Mutating a nanobody against a nuclear transport factor 2 family protein

The target is a nuclear transport factor 2 family protein from Oscillospiraceae.

Target sequence, possibly a single domain: MHDILLAREKQFFVRVYTSDRSWLETVLHRDFLECGSSGRLFGREDTIQSLLALTGDRDITIYNYRCSALGPGCWLVNYMTGMGEDWYYRTSIWVGQAAPQLRFHQASRLVKRGMPTTY

Starting nanobody, numbered sequentially rather than by an antibody scheme: EVQLAESGGGLVEPGGSLRLSCAASGRGFRRYIMGWGRQAPGKQRELVATINSAGKATYVDSVKGRFTISRDNAKNTVYLQMNSLKPEDTAVYYCNAGLLEGYILSPVSWGQGTQVTVSS

In silico complex, binder last:
Amino acid sequence: MHDILLAREKQFFVRVYTSDRSWLETVLHRDFLECGSSGRLFGREDTIQSLLALTGDRDITIYNYRCSALGPGCWLVNYMTGMGEDWYYRTSIWVGQAAPQLRFHQASRLVKRGMPTTY
Amino acid sequence: EVQLAESGGGLVEPGGSLRLSCAASGRGFRRYIMGWGRQAPGKQRELVATINSAGKATYVDSVKGRFTISRDNAKNTVYLQMNSLKPEDTAVYYCNAGLLEGYILSPVSWGQGTQVTVSS
Repeated sequence: MHDILLAREKQFFVRVYTSDRSWLETVLHRDFLECGSSGRLFGREDTIQSLLALTGDRDITIYNYRCSALGPGCWLVNYMTGMGEDWYYRTSIWVGQAAPQLRFHQASRLVKRGMPTTY
Repeated sequence: EVQLAESGGGLVEPGGSLRLSCAASGRGFRRYIMGWGRQAPGKQRELVATINSAGKATYVDSVKGRFTISRDNAKNTVYLQMNSLKPEDTAVYYCNAGLLEGYILSPVSWGQGTQVTVSS
């Protein structure tokens, strides 16, 4: 599950996946909720529409990826992303045994500028 | 909050060129993902080009190879060089500032727009 969910997190930054509504509907839980780095909330349909509107890939690298099982069919994913001086801590909750769906994602902008050290 | 003002629109013959400019005021220009969108009559507004804070640009297929987005962080300005213009490029062009919101790029501000007309 560790590598599968890492691949899923990467796919959200790649236009070939985010331009495919069928893929988005497959991986996003019906009750998906995202809290953005500005503190705004986005539901499933708002997230789909915004991802479909992207013009290309986002050059984003995942750092310090962690995946923890919280129970049967429930995984907590944590990682950081950043560019230059602006860095974000990210949390995802994935649910489902055979075909996990993304239930929740949050990105928080880190106060300290520049790439942070590991926890 | 960022405020955006576009300029450089006009009437041009097919095959011609125009350069659009977008002056940004307010704080934090360097942190935004800047872009250009357009809205043709009777159509939805669409982003056509974006440029991140490091200067990496992305384009939709319909303008790739013809349009170039650039930014000058010292002047808080974004440009769209439009070459080989076609009648279907006729639209109001809007400057956009966006922030990465989780997985999505969320528009924070749009300009007032500048008309580009490619003569038929």

All structures and binding effects described here are computed, not measured in a laboratory.

1. The reference, meaning the best design so far, is initially the starting nanobody. Its CDR2 residue Ala54 only grazes the target's Met83. Does A54G sacrifice predicted binding strength? No, strength is about preserved, and the reference stays. Glycine also just brushes Met83, so the missing methyl group probably contributed little.

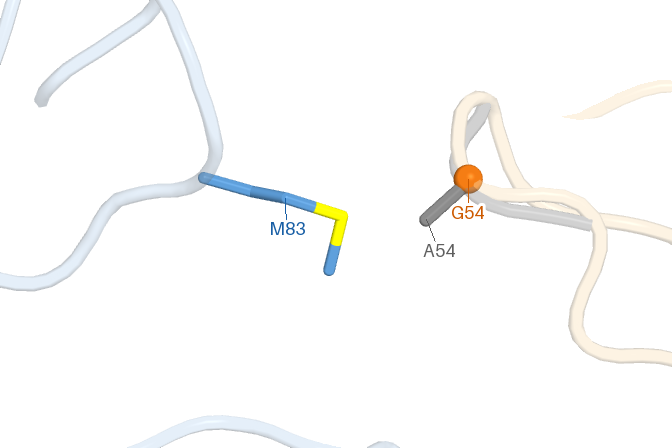
A54G is shown near the target's Met83, with the old side chain in gray, the new one in orange and target residues in blue. Dashes in these pictures mark polar contacts in a single prediction; some don't hold up in repeat predictions, and the text doesn't count them.

2. The binder's Arg31, in CDR1, lies near the target's like-charged Arg109. Tyr103, in CDR3, nestles among the target's Phe12, Phe13, Phe32, Glu34, Leu102 and His105, hydrogen-bonding to Glu9, Ser92 and His105. Would R31P with Y103N be a gain or a loss for predicted binding? A loss, and no reliable binding pose emerges. Removing the ring could empty a largely hydrophobic pocket, but proline may also distort CDR1, and the effects cannot be separated.

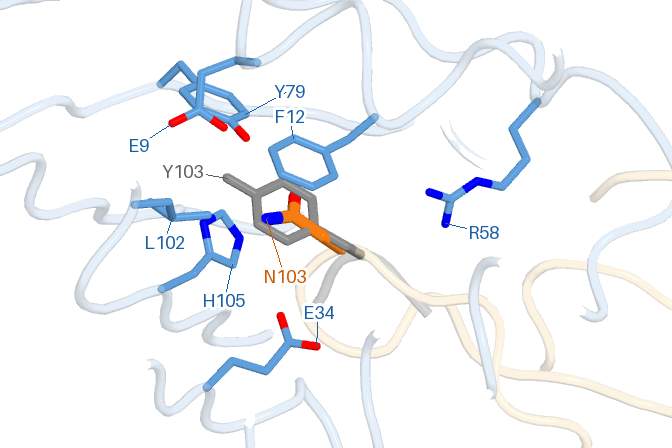
Y103N is shown with the target's Glu9, Phe12, Glu34, Arg58, Tyr79, Leu102 and His105.

3. Tyr59, in the binder's CDR2, makes only glancing contact with the target's Thr55. Is the Y59F variant predicted to be a stronger binder than the reference? No, it is about equivalent and is not kept. Phenylalanine touches Thr55 just as lightly, suggesting that the hydroxyl matters little. The binder's Tyr103 loses contact with the target's Phe32, at no evident cost.

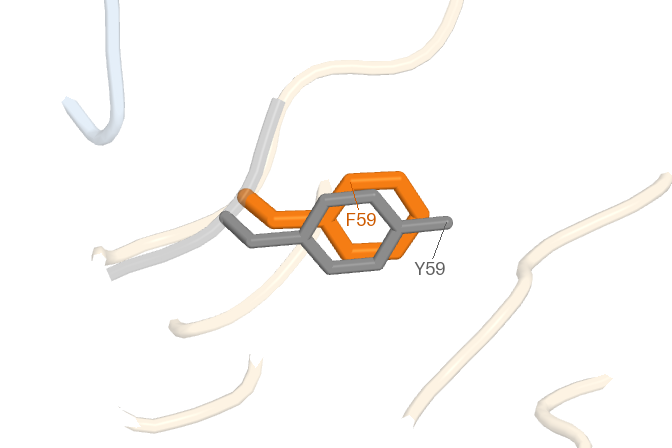
Y59F is shown, with no target residue near enough to draw.

4. In CDR3, the binder's Glu101 forms a salt bridge with the target's Arg40, hydrogen-bonds to Ser37 and Ser38, and lies against Gly36 and Phe42. The backbone of the binder's Gly102 bonds to the target's Arg90. With E101W and G102Q, does the binder become less sticky in the model? Yes, far less, and it cannot be placed with confidence. Tryptophan cannot replace the carboxylate's interactions and glutamine may crowd the loop, so either could be responsible.

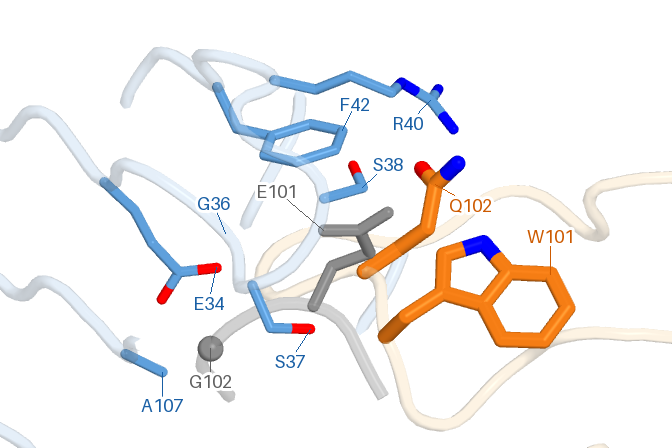
E101W and G102Q are overlaid on the earlier design's pose, with target residues including Ser37, Ser38, Arg40 and Phe42.

5. The binder's Tyr103 combines ring contacts in its pocket with hydrogen bonds to the target's Glu9, Ser92 and His105. Does Y103F give the target a stronger predicted partner? Yes, a stronger one, which becomes the reference. Those hydrogen bonds disappear, but the ring still meets the target's Phe12, Phe13, Leu102 and His105, and the backbone still bonds to Glu34 and Arg58. Elsewhere, the binder's Arg31 settles against the target's Arg109. Burying a hydroxyl in this pocket may cost more than its bonds repay.

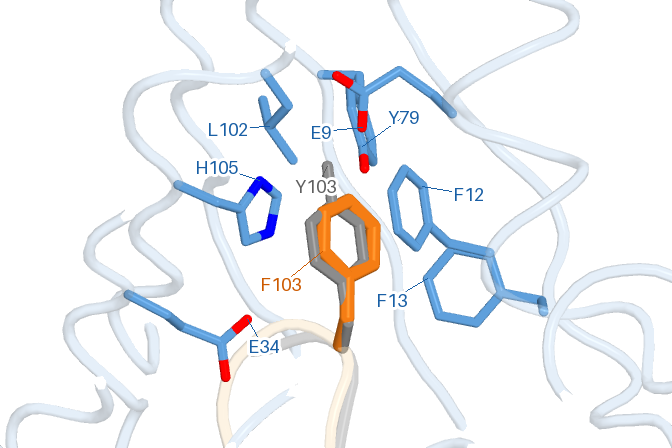
Y103F is shown with the target's Glu9, Phe12, Phe13, Glu34, Tyr79, Leu102 and His105.

6. Ser106, in the binder's CDR3, hydrogen-bonds to the target's Arg40 and touches Phe42. Is the S106W variant predicted to be worse at binding than the reference? No, it is better, and S106W is carried forward with Y103F. Tryptophan gives up the hydrogen bond and rests against both residues, while the binder's Phe103 gains contact with the target's Glu34. A broad indole ring probably covers this arginine and aromatic surface better than serine can.

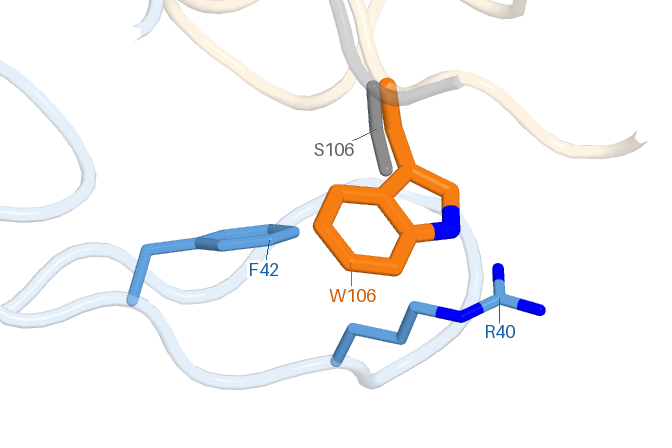
S106W is shown with the target's Arg40 and Phe42.

7. The binder's Leu99, in CDR3, has no consistent contact with the target. Does L99V sacrifice predicted binding strength? Yes, so leucine stays. Valine skims the target's Arg40, but the backbone hydrogen bond from the binder's Leu105 to the target's Ser50 is lost. Branching close to the backbone may reshape the loop, which would let this position matter indirectly.

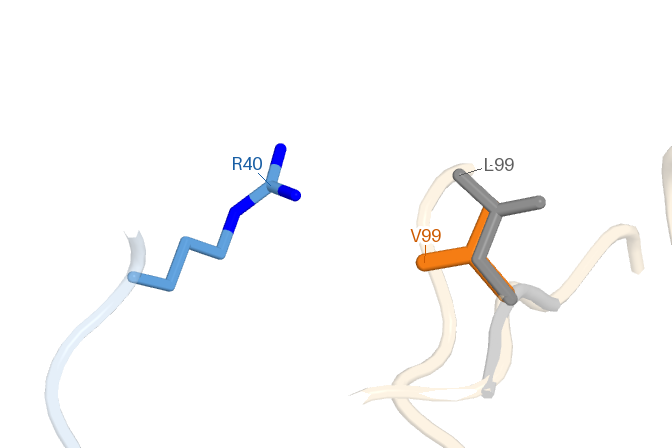
L99V is shown with the target's Arg40.

8. In the binder's CDR2, Ser53 makes no lasting target contact and Ala54 grazes the target's Met83. Would S53K with A54I be a gain or a loss for modelled binding? A loss. Both new side chains lean against Met83, and lysine forms a salt bridge with the target's Asp86. These added contacts do not explain the decline, and this variant alone cannot show which mutation causes it.

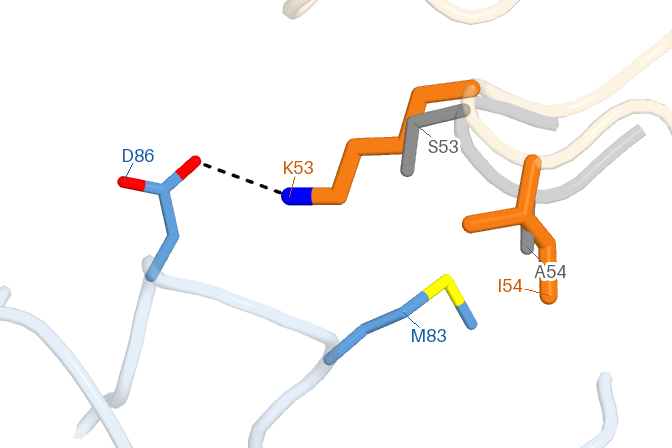
S53K and A54I are shown with the target's Met83 and Asp86.

9. The binder's Leu100, in CDR3, hydrogen-bonds through its backbone to the target's Ser37. Is the L100Q variant expected to bind more strongly than the reference? No, more weakly. Glutamine keeps that bond and adds one to the target's Arg58. Leucine touched the target's Ile60 in the starting design, so the site may prefer a nonpolar side chain to an extra hydrogen bond.

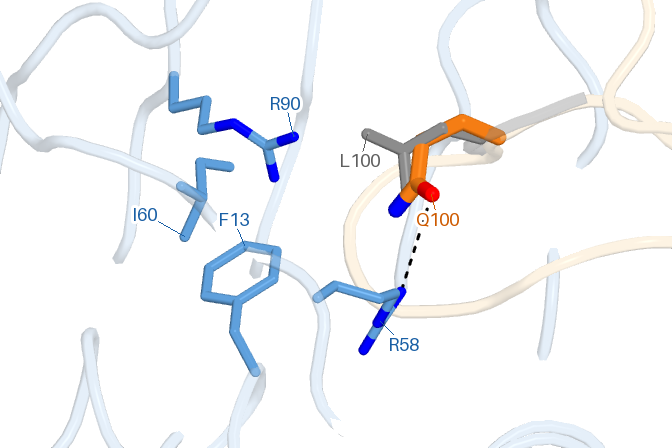
L100Q is shown with the target's Phe13, Arg58, Ile60 and Arg90.

10. The binder's Ser53 has no regular target partner, and its Tyr59 lightly brushes the target's Thr55. With S53K and Y59F, does the binder become less sticky in the model? Yes, less sticky. Lysine again pairs with the target's Asp86 and phenylalanine still brushes Thr55, but the binder's Lys56 loses contact with the target's Asp59. Since Y59F was neutral in an earlier background, suspicion falls on S53K.

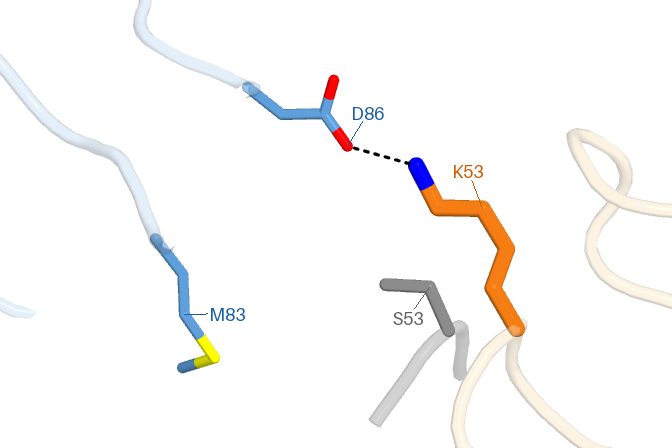
S53K is shown with the target's Met83 and Asp86.

11. Now the binder's Ser53, which holds no steady contact, changes alone. Does S53K give the target a stronger predicted partner than the reference? No, a weaker one. The salt bridge to the target's Asp86 forms, and the contact between the binder's Lys56 and the target's Asp59 again disappears. This mutation is thus unfavorable by itself, perhaps because an exposed salt bridge earns too little to offset disturbing CDR2.

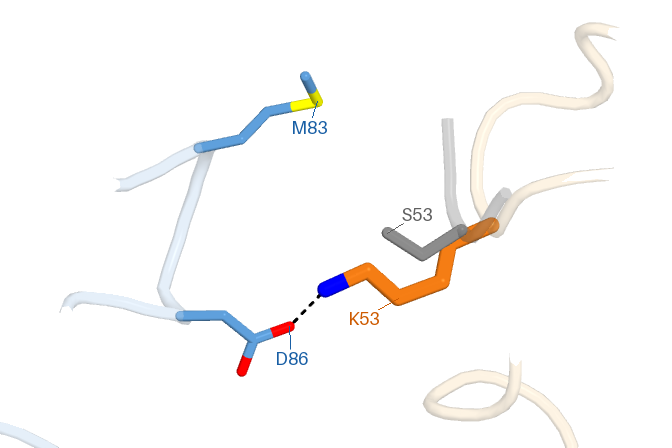
S53K is drawn beside the target's Met83 and Asp86.

12. The binder's Arg31 rests against the target's Arg109, although both are positively charged. Is the R31S variant predicted to be worse at binding? Yes, far worse. Serine makes no stable target contact, and the bond between the binder's Leu105 and the target's Ser50 is lost. Arginines can stack despite their charge, and the long side chain may help hold the whole binder in position.

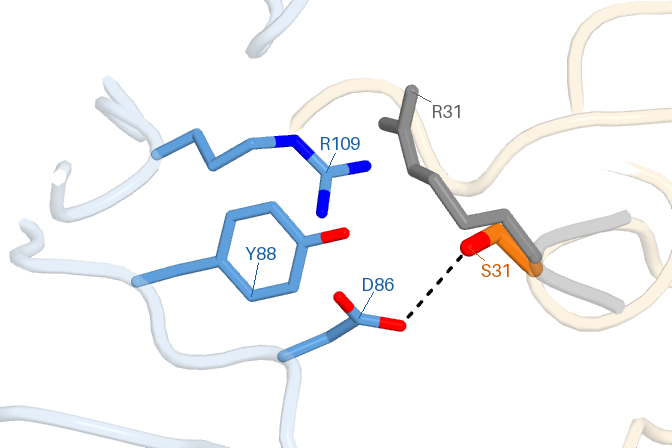
R31S is shown with the target's Asp86, Tyr88 and Arg109.

13. The binder's Leu100 contributes a backbone hydrogen bond to the target's Ser37. Does L100E sacrifice predicted binding strength? Yes, strength falls. Glutamate retains that bond but gains no salt bridge. The binder's Lys56 and Leu105 lose their respective contacts with the target's Asp59 and Ser50. As with glutamine, a polar group seems a poor substitute for leucine.

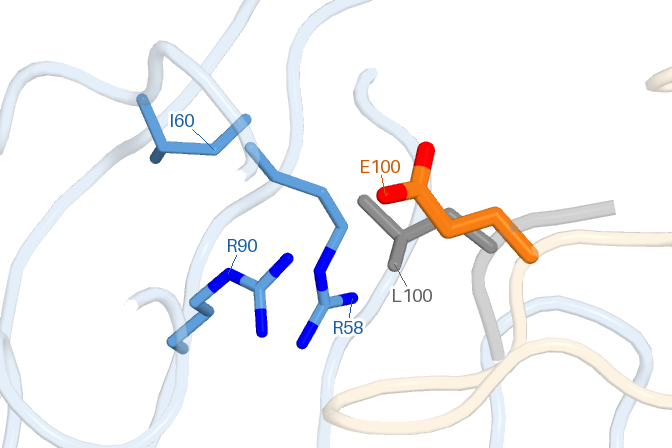
L100E is shown with the target's Arg58, Ile60 and Arg90.

14. In CDR2, the binder's Thr50 hydrogen-bonds to the target's Thr55, while its Ser53 lacks a steady partner. Would T50N with S53F be a gain or a loss for predicted binding? A large loss. Asparagine keeps the hydrogen bond and phenylalanine finds no lasting contact. The binder's Lys56 and Leu105 again let go of the target's Asp59 and Ser50. Bulk at position 53 may unsettle the loop, as lysine appeared to, but T50N could share the blame.

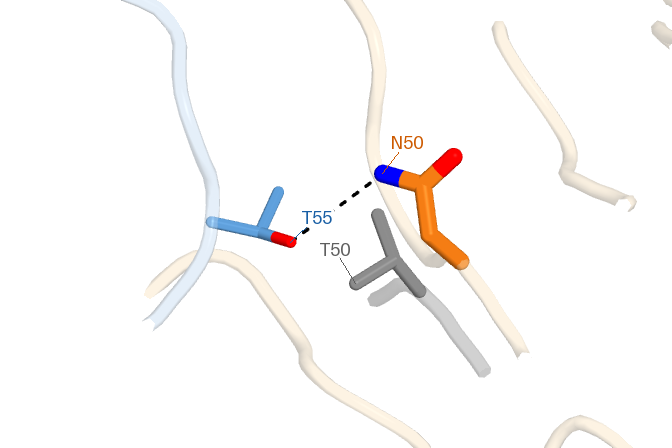
T50N is shown with the target's Thr55.

15. The binder's Ala54 just reaches the target's Met83, and its Pro107, in CDR3, makes no consistent target contact. Is the variant with A54I and P107I predicted to be a stronger binder? Yes, stronger, and both mutations join the reference. Ile54 fits against Met83, a plausible hydrophobic pairing. Ile107 has no steady target contact, though replacing proline could relax the loop. Neither mutation is tested alone, so the gain belongs to the pair.

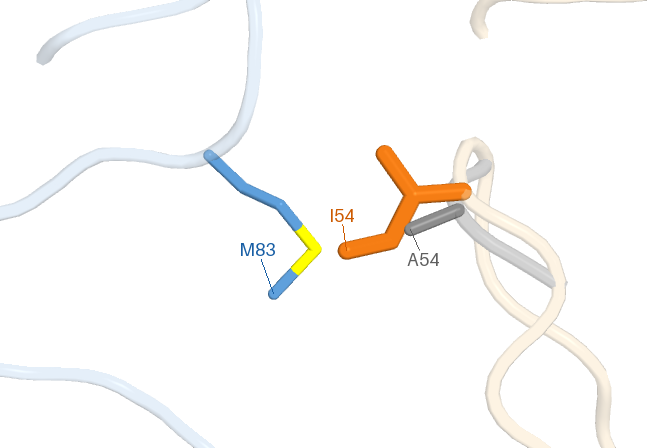
A54I is shown with the target's Met83.

16. The binder's Phe103 sits among the target's Phe12, Phe13, Glu34, Leu102 and His105, with backbone bonds to Glu34 and Arg58. With F103S, does the binder become less sticky in the model? Yes, much less, and no dependable pose remains. Serine is probably too small and polar to fill the pocket, consistent with the earlier variant carrying asparagine here.

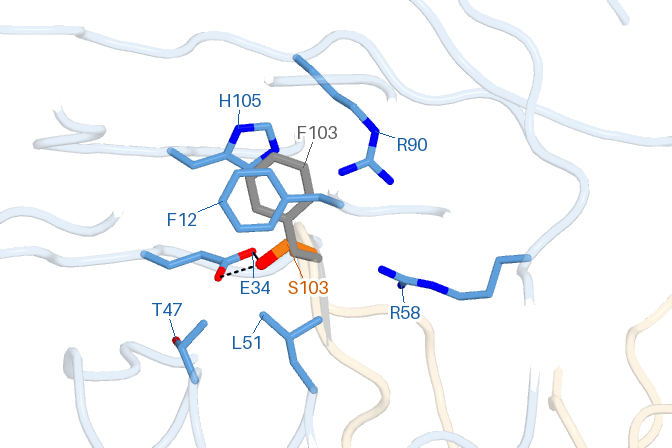
F103S is shown with target residues including Phe12, Glu34, Arg58 and His105.

17. The binder's Glu101 hydrogen-bonds to the target's Ser37 and Ser38 and pairs with Arg40. Does E101K give the target a stronger predicted partner? No, a far weaker one, for which no trustworthy complex is found. Lysine's side chain cannot accept those hydrogen bonds and would face Arg40 with a like charge, which likely removes an anchor.

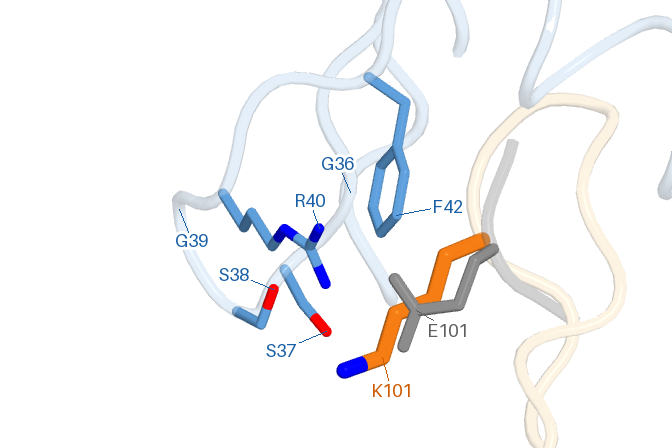
E101K is shown with target residues including Gly36, Ser37, Ser38, Arg40 and Phe42.

18. The binder's Gly102 bonds through its backbone to the target's Arg90, while its Phe103 fills the pocket by the target's Phe12 and Phe13. Is the variant with G102S and F103Y predicted to be worse at binding? Yes, far worse. Serine keeps the backbone bond and adds hydrogen bonds to the target's Glu34 and His105, and tyrosine bonds to Glu9 and His105. Extra bonds therefore do not account for the result. Tyrosine was already less favored than phenylalanine, and serine may add strain or bury another hydroxyl, though its share is not isolated.

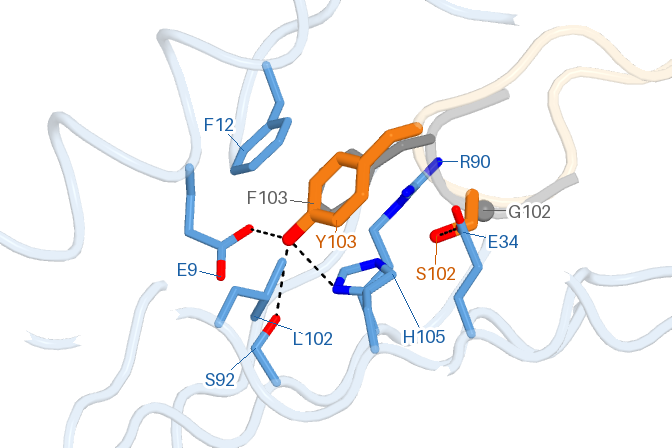
G102S and F103Y are shown with target residues including Glu9, Phe12, Glu34, Arg90 and His105.

19. In the current reference, the binder's Arg31 touches the target's Arg109 and forms a salt bridge with Asp86. The binder's Glu101 engages the target's Ser37, Ser38 and Arg40. Does R31D with E101T sacrifice predicted binding strength? Yes, severely, and the model settles on no convincing pose. Aspartate could repel Asp86, and threonine lacks glutamate's charge and reach. Each position has proved sensitive on its own, so both may contribute.

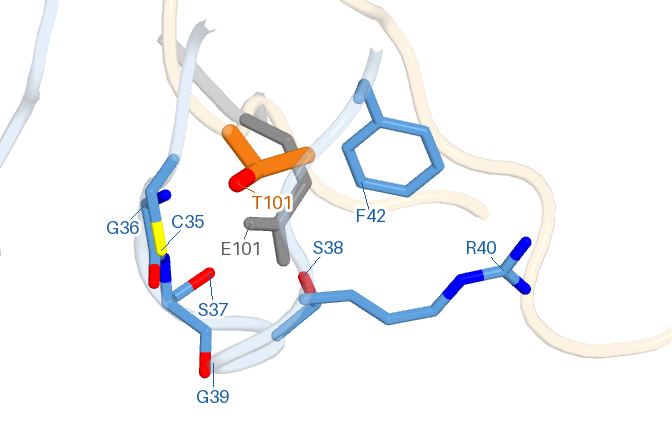
E101T is shown with target residues including Gly36, Ser37, Ser38, Arg40 and Phe42.

The best design overall is variant 15, carrying A54I, Y103F, S106W and P107I. It is predicted to bind far better than the starting nanobody, with moderate confidence in the modelled interface.

Final sequence: EVQLAESGGGLVEPGGSLRLSCAASGRGFRRYIMGWGRQAPGKQRELVATINSIGKATYVDSVKGRFTISRDNAKNTVYLQMNSLKPEDTAVYYCNAGLLEGFILWIVSWGQGTQVTVSS

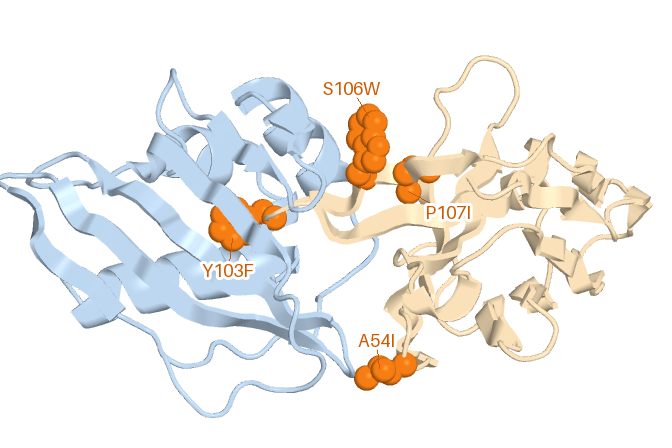
The whole final complex is shown with the target in pale blue, the binder in pale orange and the side chains that differ from the start as orange spheres.

The predictions favor a binder anchored by CDR3. Position 101 does best with glutamate, facing the target's Ser37, Ser38 and Arg40. Position 103 prefers phenylalanine, with no hydroxyl, in the pocket lined by the target's Phe12, Phe13, Leu102 and His105. Position 106 benefits from tryptophan across the target's Arg40 and Phe42. Around these, the models favor keeping leucine at 99 and 100 and, less certainly, glycine at 102.

Outside CDR3, the predictions favor the binder's Arg31 beside the target's Asp86 and Arg109, and a small serine at binder position 53. Isoleucine at 54, against the target's Met83, is supported only together with isoleucine at 107. The final model also has the binder's Thr50 and Thr58 hydrogen-bonding to the target's Thr55, and its Lys56 and Asp61 pairing with the target's Asp59 and Arg15, though the value of these contacts is not tested separately.

The predictions argue against reversing the charge at binder position 101, shrinking the side chain at 31 or 103, and placing polar groups at 100 or lysine at 53. On this target, a new hydrogen bond or salt bridge often accompanies weaker predicted binding, while the gains come from variants that offer well-fitting hydrophobic side chains and leave the anchors in place.